The target is an ABM domain-containing protein from Ciceribacter, and the sequence used here may be a single domain of it. The binding site spans helices, neighbouring strands and the loops that link them. The binder is a nanobody (VHH) of 114 residues.

Target sequence: MEKAYELVVYDVADRESAIAARESIKAILSTFPGYLGWRTLAAADGSAKLADMVTWRSLDDAKSAAKKVESDPAFAPFMAHVAGINLMGHFSEV

Starting nanobody sequence: QVQLQESGGGLVQAGGSLRLSCAASGSNISNYFVGWYRQAPGKQREFVAISSSGSSYYAGSVKGRFTISRDNAKNTVYLQMNSLEPEDTAVYYCNVLIDFKIYWGQGTQVTVSA

Structure prediction before any mutation:
């Protein structure tokens, strides 16, 4: 099965609070079907922009997880920090 | 195309109440996160409240004073603001997250006089 790499780049209201909120949801996300890992990034210039690369066993698993994240109350404390989404997409390794 | 329109802002004395409305068109918002944010002059936009299906989450500074609610039949989200303080003065914005896109309203001014 071909892995899917989910890339999200987004603006946040407060950098440090958003990083902490992102840490708080890692355990929840790790229980989702097909989850393989999550690299958490923050803009190197110190700006209020974060990035995620989440690896999924399949594209179908990644898409199912994305839909659940958009509505699941467990993600509300994290979503409260998200001010804008610059990029969201799914990629394959070549 | 998704559009959000805030209303209900205005001038109110400290201790007073206002109810803000966020009316959506172009998509049904009942199954998505809808949030309220505010921006005071010279400050960063800050989180106020967020609603998801059956749950609400509040910033500490407004907890117990503000209540977010929904009327899905009207495709509208409300922010009831009680016990207003001068520090609550800001432009209030609503947003919705749909398919990993965030749609913002134009904002409504709330001014709380001492």

Residues are numbered sequentially along each chain, not by an antibody scheme. All structures and binding changes are computed predictions, and none has been confirmed by measurement. Every mutation is made in the nanobody, and each candidate is compared with the current lead, initially the starting sequence.

## Candidate 1: F33N

F33, in CDR1, packs against target E70, S71, F75, A76 and M79. Following F33N, predicted affinity decreases sharply. No reliable bound pose emerges, probably because a small polar amide cannot replace the ring on this largely nonpolar patch. F33 is retained.

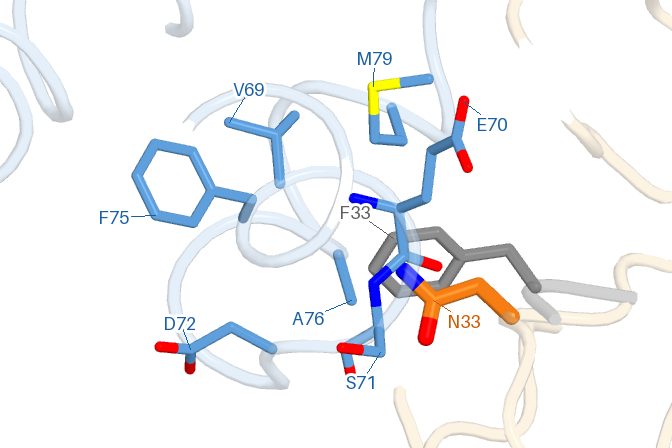
F33N beside target E70, S71, F75, A76 and M79, with the old side chain in gray, the new one in orange and target residues in blue. These views use one predicted model apiece and draw its polar contacts as dashes; the description keeps to bonds found in a majority of the models.

## Candidate 2: N31D, I50L, Y57W and D99S

N31 in CDR1 grazes target E70 and S71. In CDR2, I50 rests on target M79 and A80, and Y57 on P77 and A80. D99 in CDR3 hydrogen-bonds through its backbone to target E70, whose negative charge it shares.

The combined variant shows poorer predicted binding. D31 remains peripheral and S99 keeps the backbone bond, but L50 trades target M79 for A76, and W57 loses A80. Altered CDR2 packing may contribute, although the mutations cannot be judged separately. None is kept.

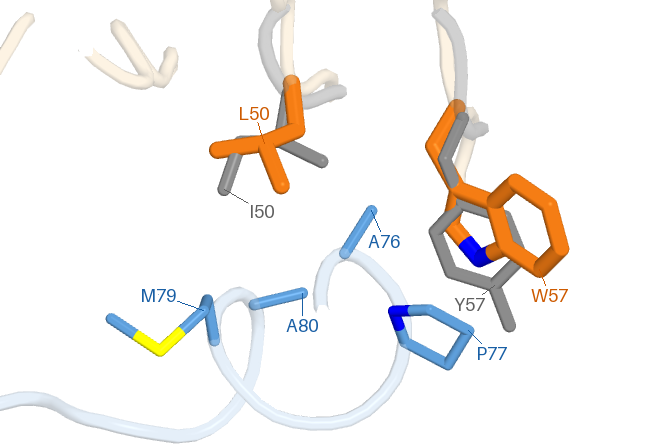
I50L and Y57W with target A76, P77, M79 and A80.

## Candidate 3: I98Y

I98, in CDR3, makes only glancing contact with target E70. If I98Y is made, the nanobody is expected to bind about equally well. The tyrosine likewise just brushes E70, so its ring appears to find no useful surface. The current lead is unchanged.

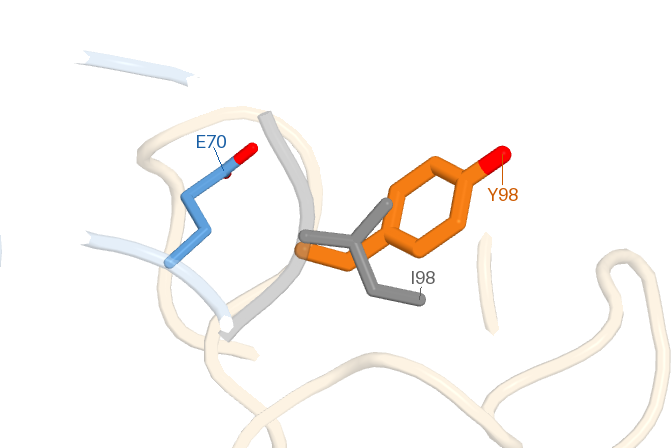
I98Y near target E70.

## Candidate 4: D99I

D99I removes the negative charge from the CDR3 residue whose backbone bonds to target E70. The variant is predicted to be less able to bind. The backbone bond persists and the like-charge pairing is gone, so the contacts do not explain the decline. A branched, hydrophobic side chain may be a poor match for this polar spot. D99 stays.

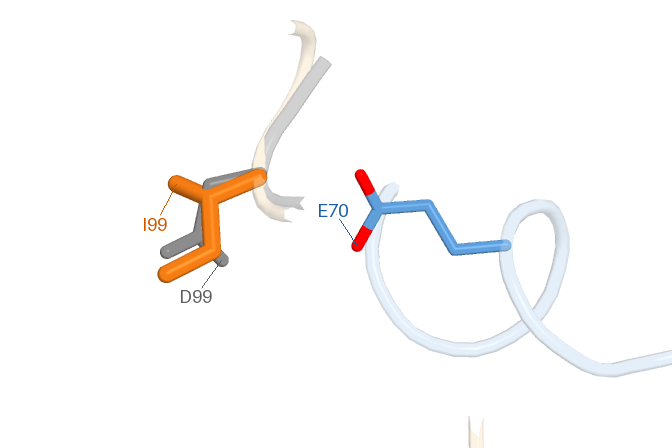
D99I next to target E70.

## Candidate 5: I98Q

I98Q places a polar amide where isoleucine skims target E70. It is predicted to be essentially indistinguishable from the current lead. Q98 is just as marginal to the interface, and together with I98Y this suggests that the side chain here matters little. The mutation is not adopted.

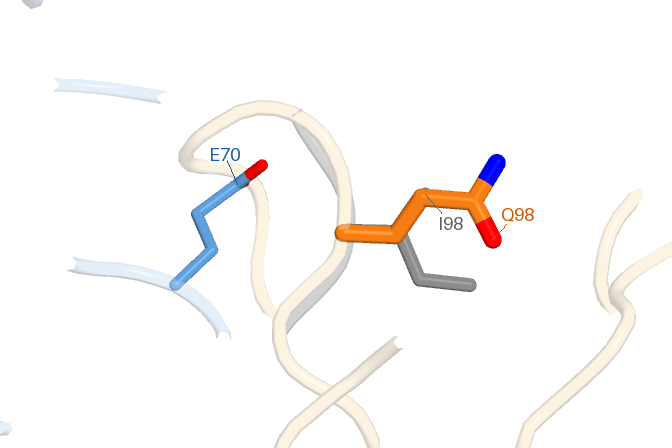
I98Q near target E70.

## Candidate 6: S52W

S52, in CDR2, lies against target P73. With S52W, computed affinity falls steeply. The complex cannot be modelled with confidence, and a plausible reason is that the large, rigid indole does not fit the space beside P73. The mutation is dropped.

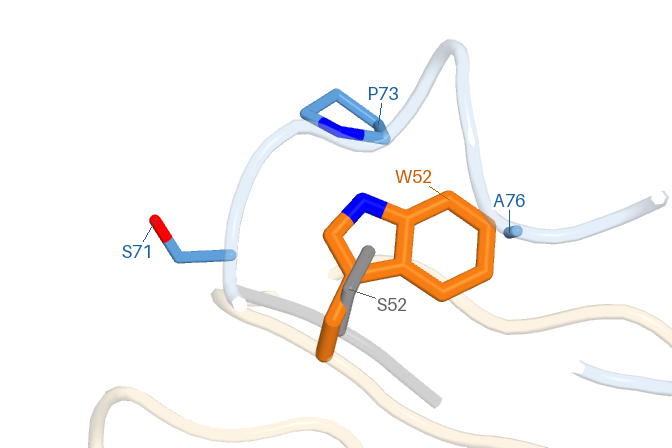
S52W with target S71, P73 and A76.

## Candidate 7: I102T

I102, in CDR3, covers target V82, A83, G84 and I85, where a loop runs into a strand. The I102T variant shows weaker predicted binding. T102 only grazes A83, G84 and I85, although nanobody L97 gains contact with I85. Threonine is branched like isoleucine but shorter and more polar, and it probably covers this nonpolar stretch less well. I102 is retained.

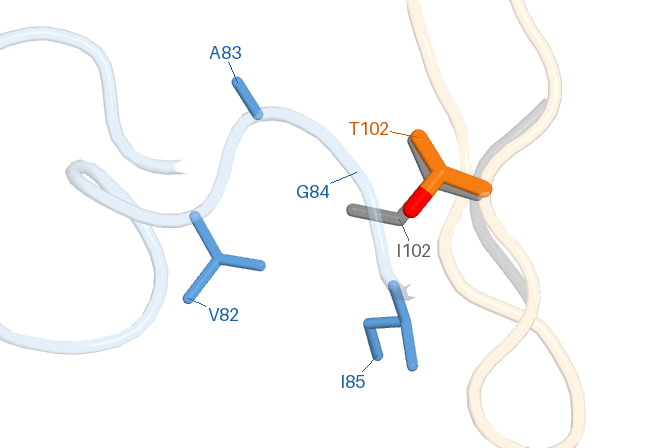
I102T against target V82, A83, G84 and I85.

## Candidate 8: D99P

D99P puts a proline at the position that makes a backbone hydrogen bond to target E70. With this change, the nanobody is expected to bind much worse. No dependable pose is obtained. Proline has no amide hydrogen to donate and restricts the backbone, so it may disrupt the bond or the shape of CDR3. The current lead stands.

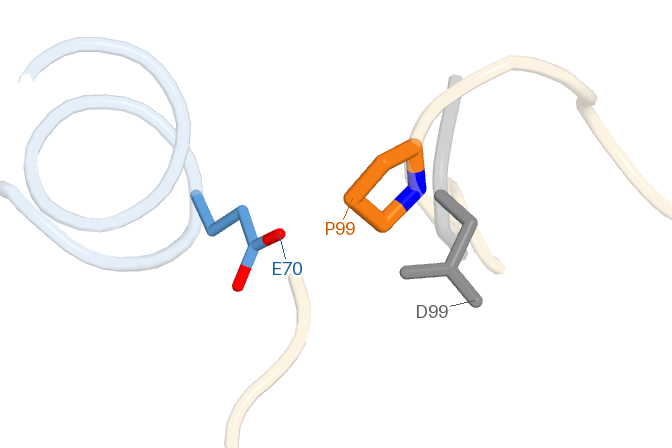
D99P next to target E70.

## Candidate 9: F33V

F33V substitutes a small hydrophobic residue for the ring that spans target E70, S71, F75, A76 and M79. The variant is predicted to be far less able to bind. As with asparagine, no convincing pose results. Hydrophobicity alone seems insufficient, and the position probably needs the reach and flat face of the ring. F33 stays.

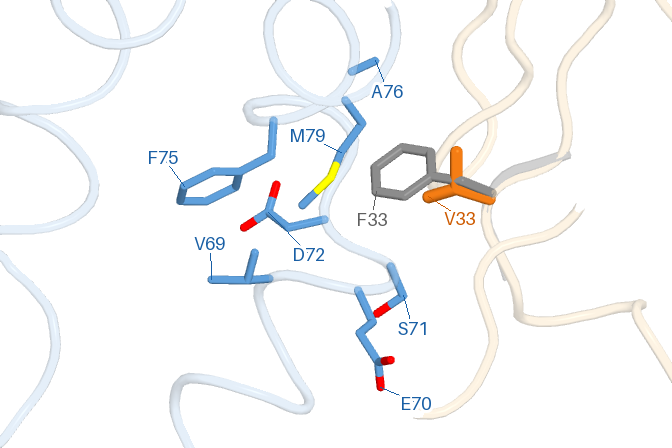
F33V, overlaid on the earlier design's pose, with target E70, S71, F75, A76 and M79.

## Candidate 10: F100L

F100, in CDR3, packs on target A66 and E70 in a helix and on I85 and M88 on the strand side, and its backbone bonds to E70. F100L is predicted to bind more loosely than the current lead. Leucine keeps the backbone bond and the M88 contact but loses the remaining packing, apparently being too small to bridge helix and strand. It is not carried forward.

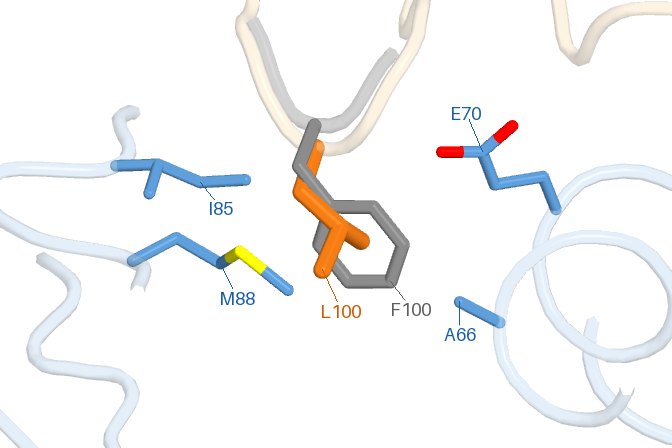
F100L among target A66, E70, I85 and M88.

## Candidate 11: Y57A

Y57, in CDR2, rests on target P77 and A80. Following Y57A, predicted affinity decreases greatly. Alanine makes no stable contact with the target. Aromatic rings stack well on proline, and losing that nonpolar contact is a likely cause. Y57 is retained.

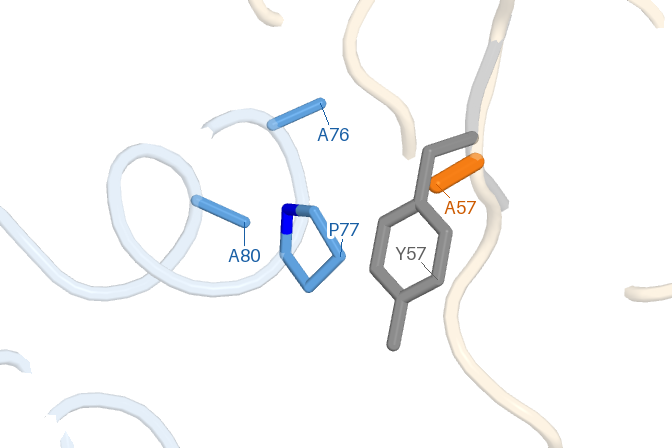
Y57A with target A76, P77 and A80.

## Candidate 12: S52L

S52L replaces the CDR2 serine that touches target P73 with a medium-sized hydrophobic residue. The variant shows better predicted binding. L52 packs on target S71 and D72 as well as P73. Elsewhere, nanobody I50 gains target A76, while F33 gives up S71. Leucine seems long enough to fill space that serine leaves open, without the rigid bulk of tryptophan. This candidate becomes the current lead.

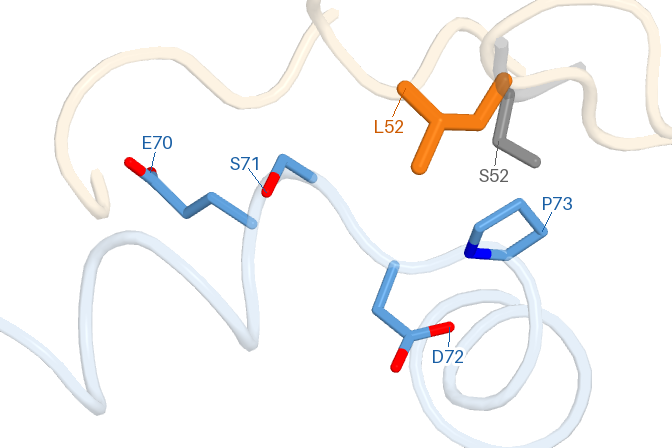
S52L with target E70, S71, D72 and P73.

## Candidate 13: S55R, D99E, F100Y and I102P

S55, in CDR2, touches target P73. In CDR3, D99 and F100 make backbone bonds to target E70, the F100 ring bridges helix and strand, and I102 covers target V82 to I85.

If these mutations are made together, the nanobody is expected to bind far worse. No trustworthy pose is found. Proline at 102 could distort CDR3, and glutamate at 99 keeps a negative charge near target E70, but no single cause can be assigned. All are discarded.

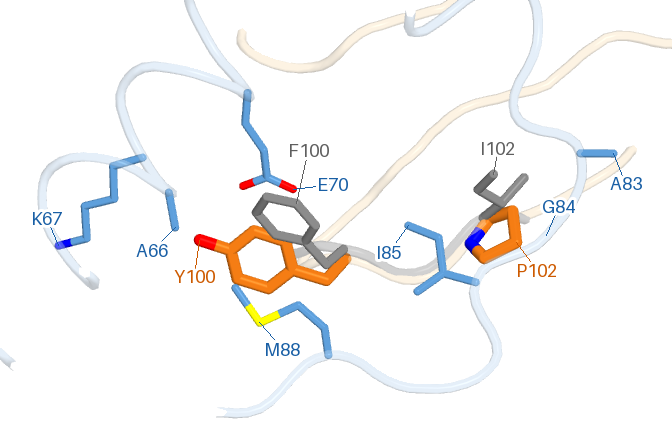
F100Y and I102P, overlaid on the earlier design's pose, with target A66, E70, A83, G84, I85 and M88.

## Candidate 14: F100W

F100W enlarges the ring that lies among target A66, E70, I85 and M88. The variant is predicted to be better able to bind. W100 keeps the earlier contacts, extends to target V69 and M79, and adds a hydrogen bond to the backbone of A66.

The indole probably fills the space between helix and strand more completely, and its NH offers a donor that phenylalanine lacks. This agrees with the decline predicted for the smaller leucine. The current lead now carries S52L and F100W.

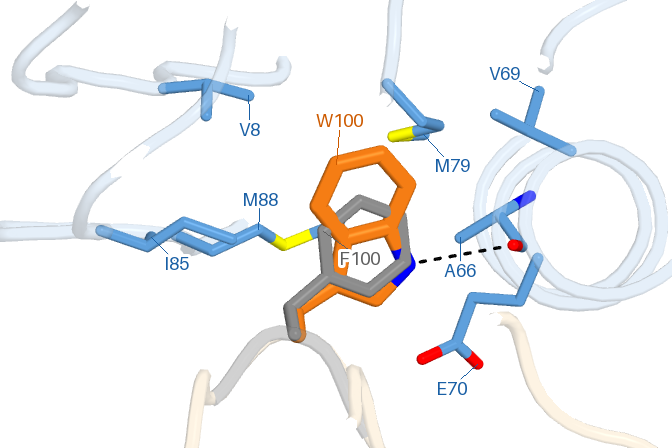
F100W among target V8, A66, V69, E70, M79, I85 and M88.

## Candidate 15: Y32H, I50G, L97F and D99R

Y32 in CDR1 has no persistent target contact, whereas I50 in CDR2 packs on target A76, M79 and A80. In CDR3, L97 touches target M79, and D99 still places its charge near E70.

The combination is predicted to bind more tightly than the current lead. F97 reaches target E70 and I85 as well as M79, and R99 keeps the backbone bond without the like-charge pairing. H32 brushes E70, and G50 has no stable contact. Neighbouring contacts also shift. Nanobody F33 exchanges target E70 and F75 for A80, L52 exchanges D72 for A76, and S53 gains a hydrogen bond to the backbone of S71.

Broader packing at 97 and a positive charge near the glutamate may both help, although no salt bridge is seen and none of the mutations is isolated. All four are carried forward.

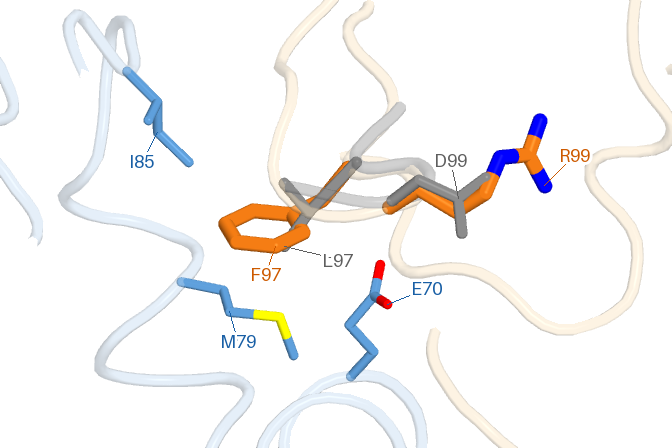
L97F and D99R with target E70, M79 and I85.

## Candidate 16: Y57M, F97L, R99K and I102K

In the current lead, Y57 packs on target A76 and hydrogen-bonds to the backbone of P73. F97 contacts target E70, M79 and I85, R99 makes the backbone bond to E70, and I102 covers V82 to I85.

Following these mutations, computed affinity decreases sharply. M57 packs on target A76, P77 and A80 but lacks the hydrogen bond, L97 retains only M79, and K99 preserves the backbone bond. K102 bonds to the backbones of target M79 and V82 and still packs on V82, but leaves A83 to I85. Nanobody L52 gains contact with target P73, while W100 loses V8.

The new polar contacts apparently fail to offset the lost nonpolar packing, though individual contributions are unresolved. None is kept.

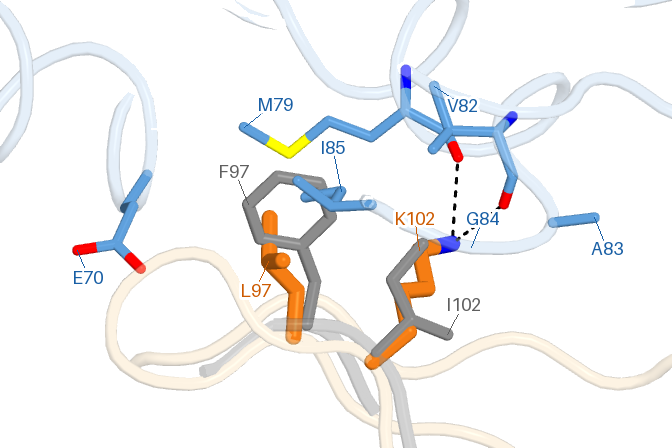
I102K and F97L with target E70, M79, V82, A83, G84 and I85.

## Final design and preferences of the target

The best design overall is candidate 15, which carries Y32H, I50G, S52L, L97F, D99R and F100W. Its interface is modelled with confidence, and it is predicted to bind far better than the starting nanobody.

Final nanobody sequence: QVQLQESGGGLVQAGGSLRLSCAASGSNISNHFVGWYRQAPGKQREFVAGSLSGSSYYAGSVKGRFTISRDNAKNTVYLQMNSLEPEDTAVYYCNVFIRWKIYWGQGTQVTVSA

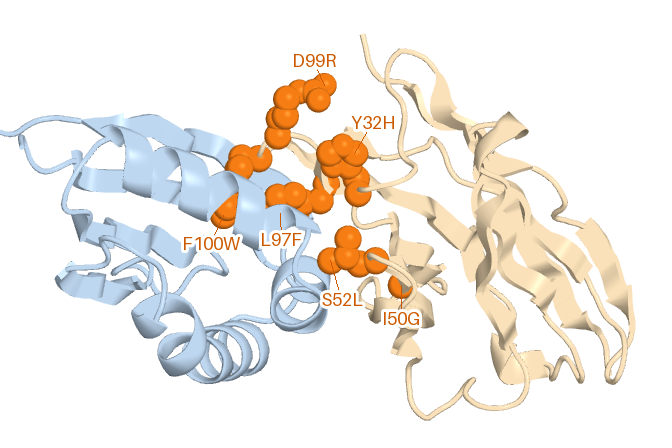
The whole final complex, with the target in pale blue, the nanobody in pale orange and side chains that differ from the start as orange spheres.

The predictions favor broad nonpolar packing, supported by hydrogen bonds that involve the backbone. In CDR3, position 100 does best with tryptophan, which spans target V8, A66, V69, E70, I85 and M88, and position 102 favors the hydrophobic isoleucine over target V82 to I85. On the helical surface around target A76, the predictions favor aromatic rings at nanobody positions 33 and 57 and a medium-sized leucine at 52.

F97 and R99 belong to the best combination, but their separate value is unknown, whereas position 98 tolerates both substitutions tried. Framework residues Y37, F47 and W104, never varied here, complete the interface at target A80 and A83.

The predictions argue against smaller side chains at 33, 57 and 100, tryptophan at 52, and polar replacements at 102. They also disfavor isoleucine and especially proline at 99, where the backbone bonds to target E70.